Target, an ArnR1-like winged helix-turn-helix domain-containing protein: MNPRPRDSLVIIRDILQVAARRASKTEIVYRSNINFVAAERYISRLLLRGMLETVVEEGKSKFQTTLLGMEALSKLTEIERLFEGA

Starting design, a 91-residue minibinder: DEERHERIIEVFLDIALWLERVFGSQPESAEDLEDLDDDTFEFLQFVAPAVASGSLSGGSESYRKARDFLRRFSPERILRILSSLLRFFLQ

Co-folded model of the target and the binder:
Amino acid sequence: MNPRPRDSLVIIRDILQVAARRASKTEIVYRSNINFVAAERYISRLLLRGMLETVVEEGKSKFQTTLLGMEALSKLTEIERLFEGA
Amino acid sequence: DEERHERIIEVFLDIALWLERVFGSQPESAEDLEDLDDDTFEFLQFVAPAVASGSLSGGSESYRKARDFLRRFSPERILRILSSLLRFFLQ
């Protein structure tokens, strides 16, 4: 296990960003570069808090970032940008 | 530089106040509070009163006190506090 303080911030932002265009659990795992167990934990929390929702697309269950989740994504993106600047 | 540091503080405060406003009415367990680092626990004591005191549009005394508190920390330590807040509110 390799916990860093900013790991949660990056993981949450990445999941919300990927799911902004609707994504399967597999797509979230792959694009967010985290393991399946971690992905399930974060997805479950984001669903519980209303930042993600499940949608059915062509008979398949996918995740989509909600309006609340998009607010979080915007804020997390802004602060990460400030750390990457200069 | 100091302008970037101040901007980080402003964005952090926006996020922290948003988290408290959206999720702050949810009960916390004693175990959750025990898992918080001292800096994050102390910061939370500023955030809840700032939100509860009503509108934050006035740049209130509570907001300024929270900002002054954060000026004591490096940007990296502020990011660590943010990570702890995210874990705490989204647990």

The site was a mostly helical surface, formed by target residues between Asp7 and Ile12, Arg45 and Met51, and Leu68 and Ala86. The binder faced it mainly with helices 1 and 5. All structures and outcomes here were computed, and none was measured. Each variant was built on, and compared with, the working design, meaning the best one up to that point.

## Variant 1: F23D

Predicted binding was weaker with F23D. In binder helix 1, Phe23 had rested against the target's Arg49 and Met51. Aspartate traded that packing for a salt bridge to Arg49, and binder Gln26 lost its hydrogen bond to the same arginine. The ion pair apparently could not make up for the missing nonpolar contact.

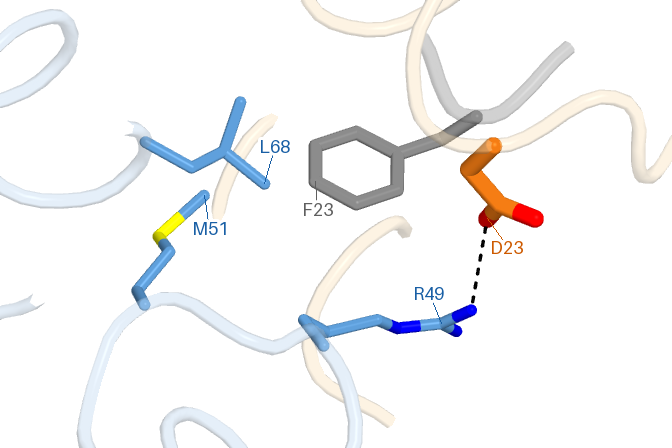
F23D near target Arg49, Met51 and Leu68, with the old side chain gray, the new one orange and target residues blue. Dashes in these pictures mark polar contacts in a single prediction; the description keeps to bonds found in a majority of the models.

## Variant 2: L90E

L90E, at the end of helix 5, was expected to reduce affinity sharply. Leu90 had also lain against target Arg49 and Met51. With glutamate, the complex could not be modelled reliably, so its contacts are unknown. Putting a charge into a nonpolar contact is a plausible cause.

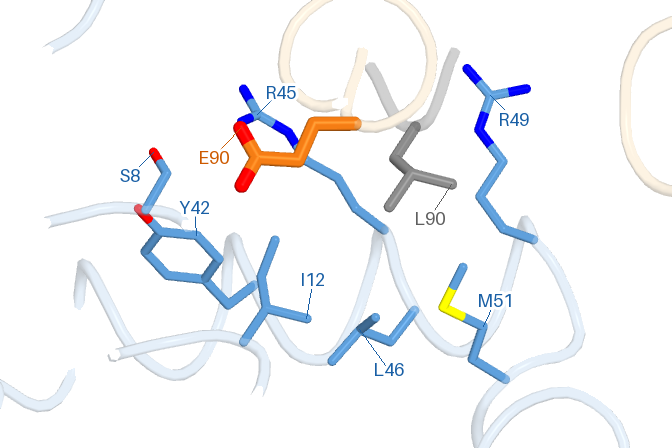
L90E with target residues including Arg45, Leu46, Arg49 and Met51.

## Variant 3: F89W

The helix 5 mutation F89W was predicted to be deleterious. Either residue hydrogen-bonded to target Arg49 through its own backbone, so the larger ring added no contact. Binder Arg4 even picked up target Ala86, which leaves the decline unexplained.

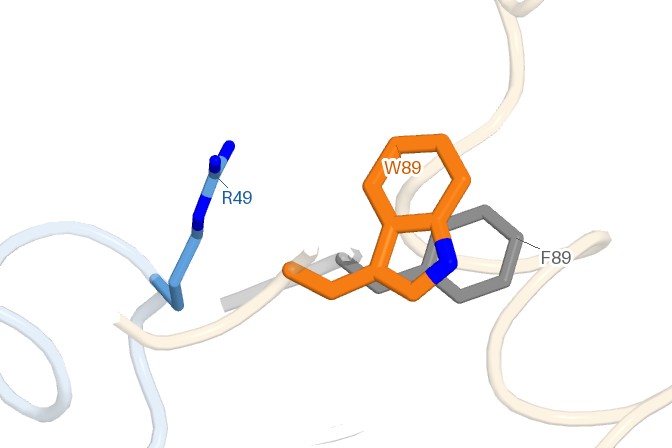
F89W beside target Arg49.

## Variant 4: L79R

L79R was expected to enhance affinity, and it became the working design. In helix 5, Leu79 had touched target Leu9 and Phe83. Arginine kept that packing and added a salt bridge to target Asp7, probably the source of the gain: its long stem can stand in for leucine while its tip reaches an acid.

Binder Ile78 took over from Pro75 against target Phe83, while binder Arg4 and Leu86 gained contact with target Gly85 and Leu76, respectively.

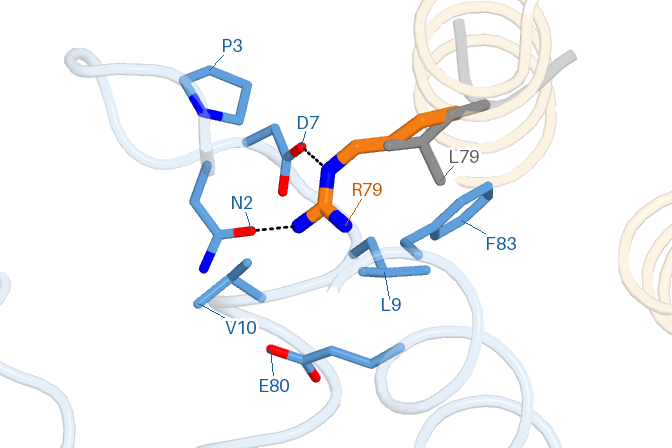
L79R with target residues including Asp7, Leu9, Glu80 and Phe83.

## Variant 5: R4L and V11R

Together, R4L and V11R in helix 1 gave stronger predicted binding, and both joined L79R in the working design. Where Arg4 had touched target Gly85, leucine covered Leu82, Gly85 and Ala86, a patch suited to a nonpolar side chain. Arg11 kept valine's contacts with target Glu78, Ile79 and Leu82, placing a positive charge near the glutamate without a salt bridge. Neither mutation was tried alone, so the credit cannot be divided.

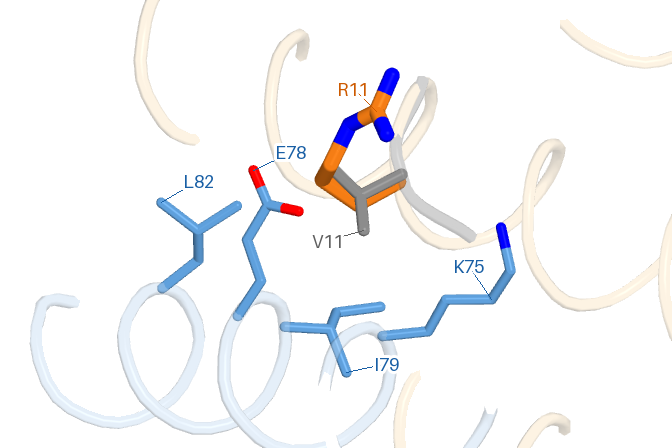
V11R with target Lys75, Glu78, Ile79 and Leu82.

## Variant 6: R80Y

R80Y left predicted binding essentially unchanged and was not kept. Although it lies in helix 5, binder position 80 made no persistent target contact as arginine or tyrosine, which probably explains the indifference.

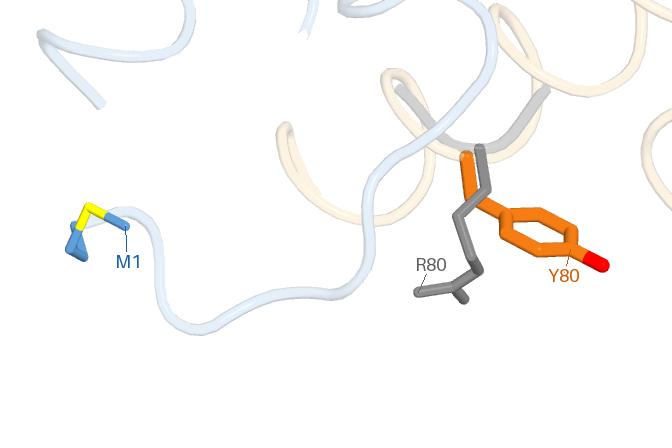
R80Y with target Met1.

## Variant 7: L90K

Lysine in place of binder Leu90, L90K, weakened predicted binding. The packing against target Arg49 and Met51 disappeared, and the new positive charge sat near target Arg45. Repulsion may have contributed, but glutamate had also fared badly here, so the likelier common cause was losing leucine's nonpolar surface.

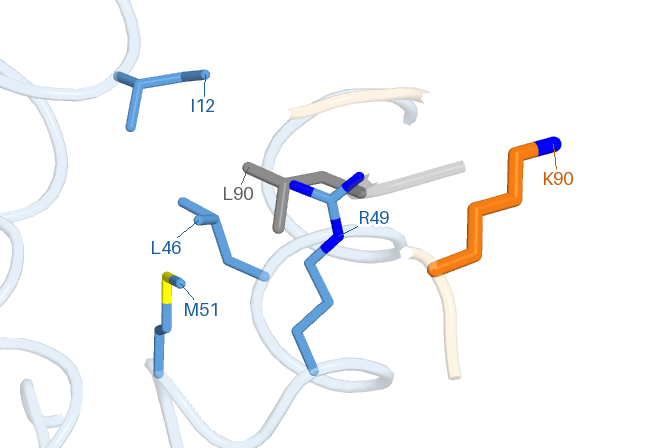
L90K with target Ile12, Leu46, Arg49 and Met51.

## Variant 8: R79V

R79V was predicted to be strongly deleterious. In the working design, Arg79 now formed salt bridges with target Asp7 and Glu80 while leaning on Phe83. Valine, short and uncharged, held only the Phe83 contact. Binder Leu4, Pro75 and Ile78 also lost touch with target Gly85, Ala86 and Phe83, respectively, suggesting that the arginine helped seat this whole end of the interface.

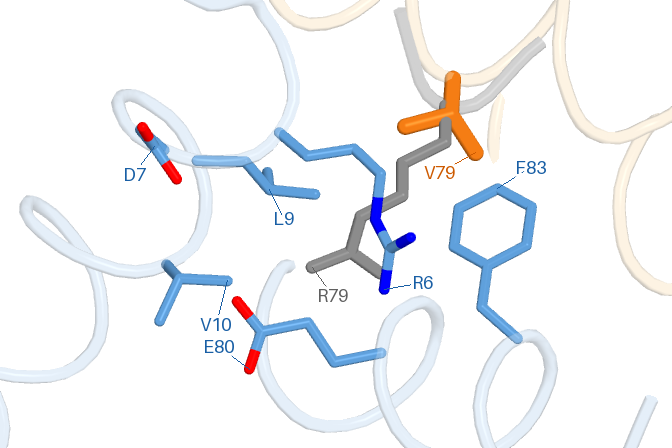
R79V with target residues including Asp7, Leu9, Glu80 and Phe83.

## Variant 9: W18D and R79K

Predicted binding fell steeply when W18D and R79K were combined. Trp18, in helix 1, had spread across target Leu68, Glu71, Ala72 and Lys75 and hydrogen-bonded to Glu71. Aspartate offered only a salt bridge to Lys75, which binder Asp14 no longer engaged. Lys79 still touched target Phe83 but, despite its charge, bridged to neither Asp7 nor Glu80.

Binder Leu86 and Leu90 lost contact with target Leu76 and Arg49, respectively, although binder Ser25 gained a hydrogen bond to Arg49. Either mutation, or both, could have driven the drop.

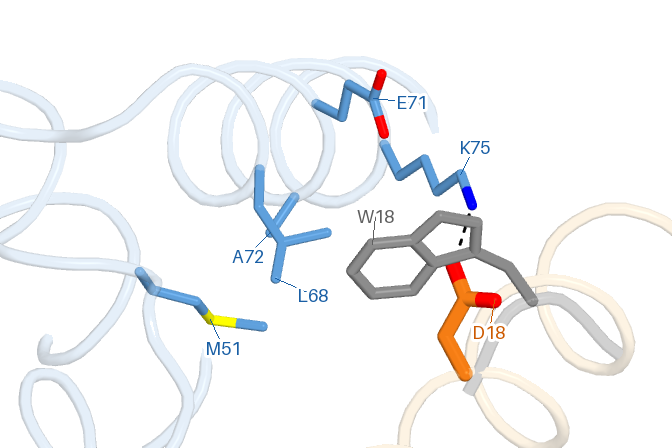
W18D with target Met51, Leu68, Glu71, Ala72 and Lys75.

## Variant 10: W18M

On its own, W18M was expected to reduce affinity. Methionine retained target Ala72 and Lys75 but gave up Leu68 and Glu71, including the hydrogen bond. Binder Asp14 again lost its salt bridge to Lys75. Being hydrophobic seemed insufficient here, as the indole supplied both a broad face and a hydrogen-bond donor.

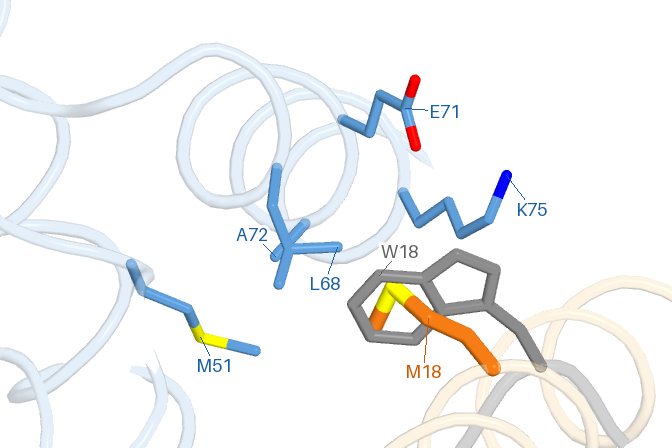
W18M with target Met51, Leu68, Glu71, Ala72 and Lys75.

## Variant 11: F23L

F23L was predicted to be neutral, and Phe23 stayed. Leucine preserved the contacts with target Arg49 and Met51 but not the one with Leu68 that phenylalanine made in this working design. Binder Leu90 meanwhile reached target Leu46. Taken with F23D, this suggests the position needed nonpolar bulk, though not necessarily a ring.

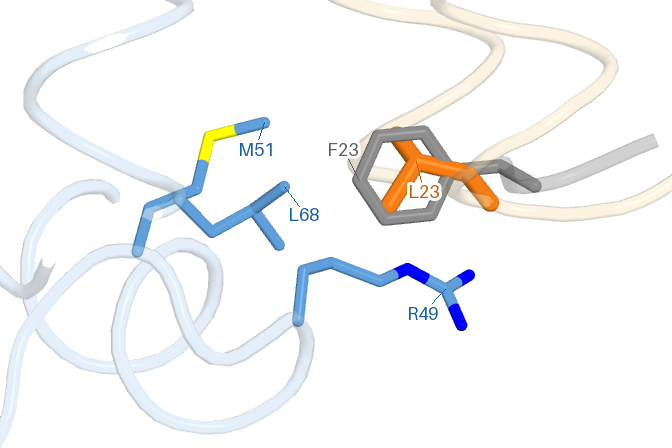
F23L with target Arg49, Met51 and Leu68.

## Variant 12: F12W

With F12W in helix 1, predicted binding was weaker. Phe12 had only grazed target Ile79, and tryptophan made fuller contact with it, but binder Gln91 lost its backbone hydrogen bond to target Arg49. The bigger ring may have disturbed the fit elsewhere, although the contacts do not show how.

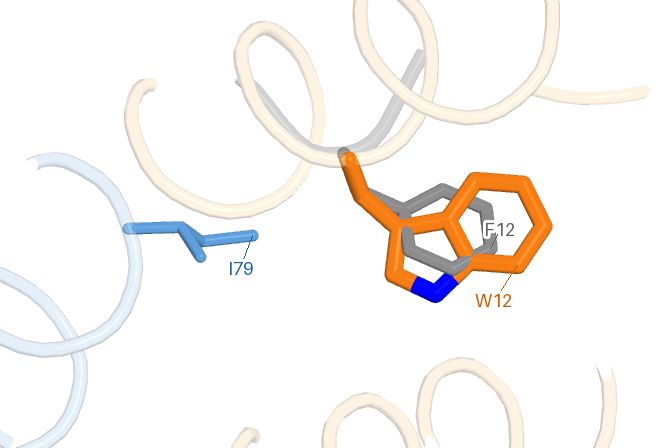
F12W beside target Ile79.

## Variant 13: R80W

No real change in predicted affinity followed R80W, which was set aside. Arg80 had no lasting target contact, and tryptophan merely brushed the target's Arg4. As with tyrosine, the ring seemed to find little to engage.

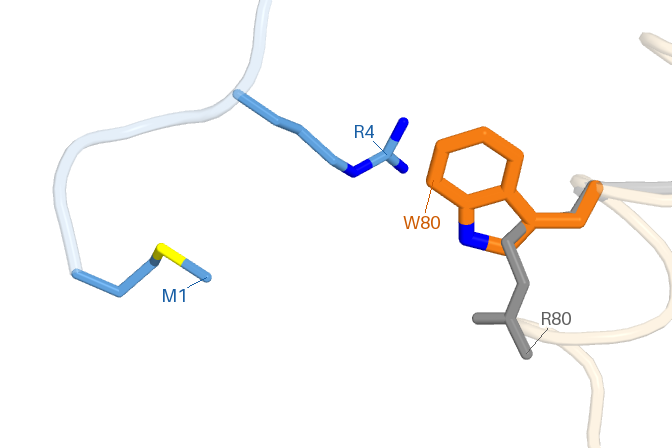
R80W with target Met1 and Arg4.

## Variant 14: D14M and I15F

The helix 1 pair D14M and I15F was predicted to be deleterious. Methionine gave up Asp14's salt bridge to target Lys75 and found no stable replacement. Ile15 had touched target Lys75 and Ile79, whereas phenylalanine touched Lys75 and Leu76.

Binder Leu86 lost target Leu76, perhaps displaced by the ring, and binder Ser83 lost its hydrogen bond to target Asp7. A new salt bridge from binder Arg11 to target Glu78 apparently did not compensate. The effects of the two mutations cannot be separated.

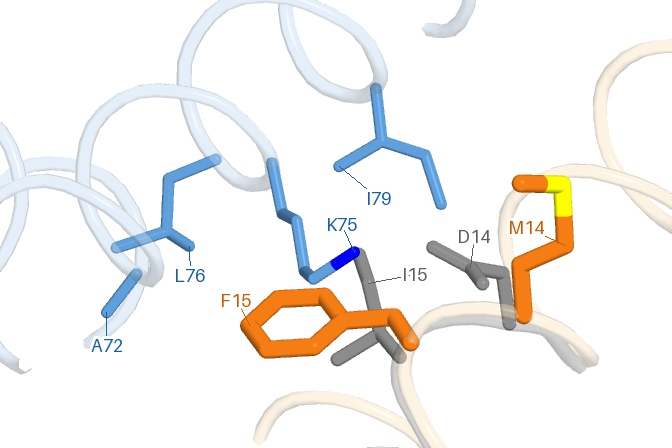
I15F and D14M with target Ala72, Lys75, Leu76 and Ile79.

## Variant 15: L4V

Predicted binding held about steady with L4V, so Leu4 was retained. Leucine had covered target Leu82, Gly85 and Ala86, while the shorter valine reached only Ala86. The extra coverage seemed to matter little at this edge of the interface.

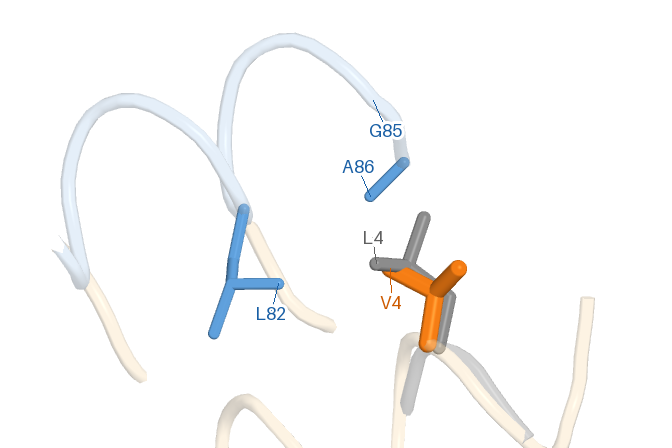
L4V with target Leu82, Gly85 and Ala86.

## Variant 16: F12Y and R79L

Combining F12Y with R79L was expected to reduce affinity greatly. Tyr12 lacked even phenylalanine's light touch on target Ile79. Leu79 lay against target Leu82 and Phe83, without arginine's salt bridges to Asp7 and Glu80.

The binder also shifted on the target. Its Leu4 left target Leu82 and Gly85, and its Ile8 left Phe83, while its Arg87 formed a salt bridge with target Asp7 and its Leu90 met target Leu76. Losing Arg79 fits the earlier results as a cause, but F12Y may have contributed.

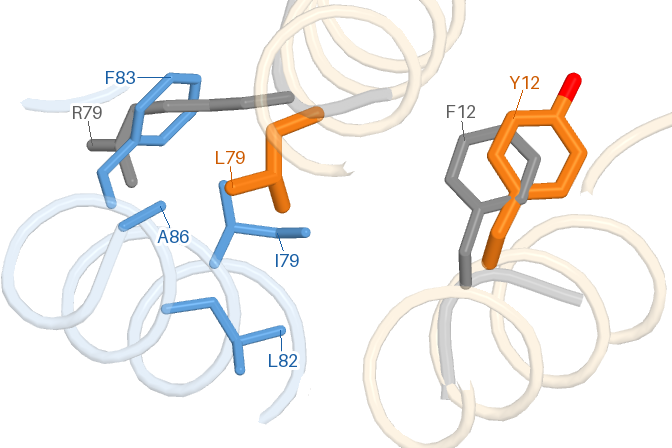
R79L and F12Y with target Ile79, Leu82, Phe83 and Ala86, the old binder overlaid on the new pose.

## The resulting design

The best design was variant 5, carrying R4L, V11R and L79R. Its predicted binding was far stronger than the starting design's, and its interface was modelled with confidence.

Final sequence: DEELHERIIERFLDIALWLERVFGSQPESAEDLEDLDDDTFEFLQFVAPAVASGSLSGGSESYRKARDFLRRFSPERIRRILSSLLRFFLQ

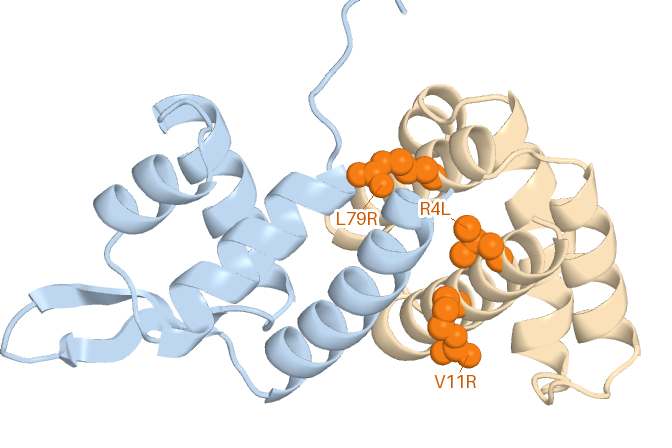
The whole final complex, with the target pale blue, the binder pale orange and side chains that differ from the start as orange spheres.

For this target, the predictions favored a nonpolar interface with well-placed polar contacts. The clearest preferences were arginine at binder position 79, lying on target Phe83 and reaching Asp7 and Glu80; tryptophan at 18, spanning target Leu68 to Lys75; and nonpolar side chains at 23 (phenylalanine or leucine) and 90 (leucine) against target Arg49 and Met51.

Binder Leu4 with Arg11 was favored as a pair, with valine also tolerated at 4. Keeping Asp14 and Ile15 beside target Lys75 was likewise supported only jointly, while position 80 accepted everything tried.

The predictions argued against shortening binder residue 18 or 79, enlarging Phe12 or Phe89 to tryptophan, and placing aspartate at 23 or either charge at 90. New salt bridges looked most useful when the packing beneath them was preserved.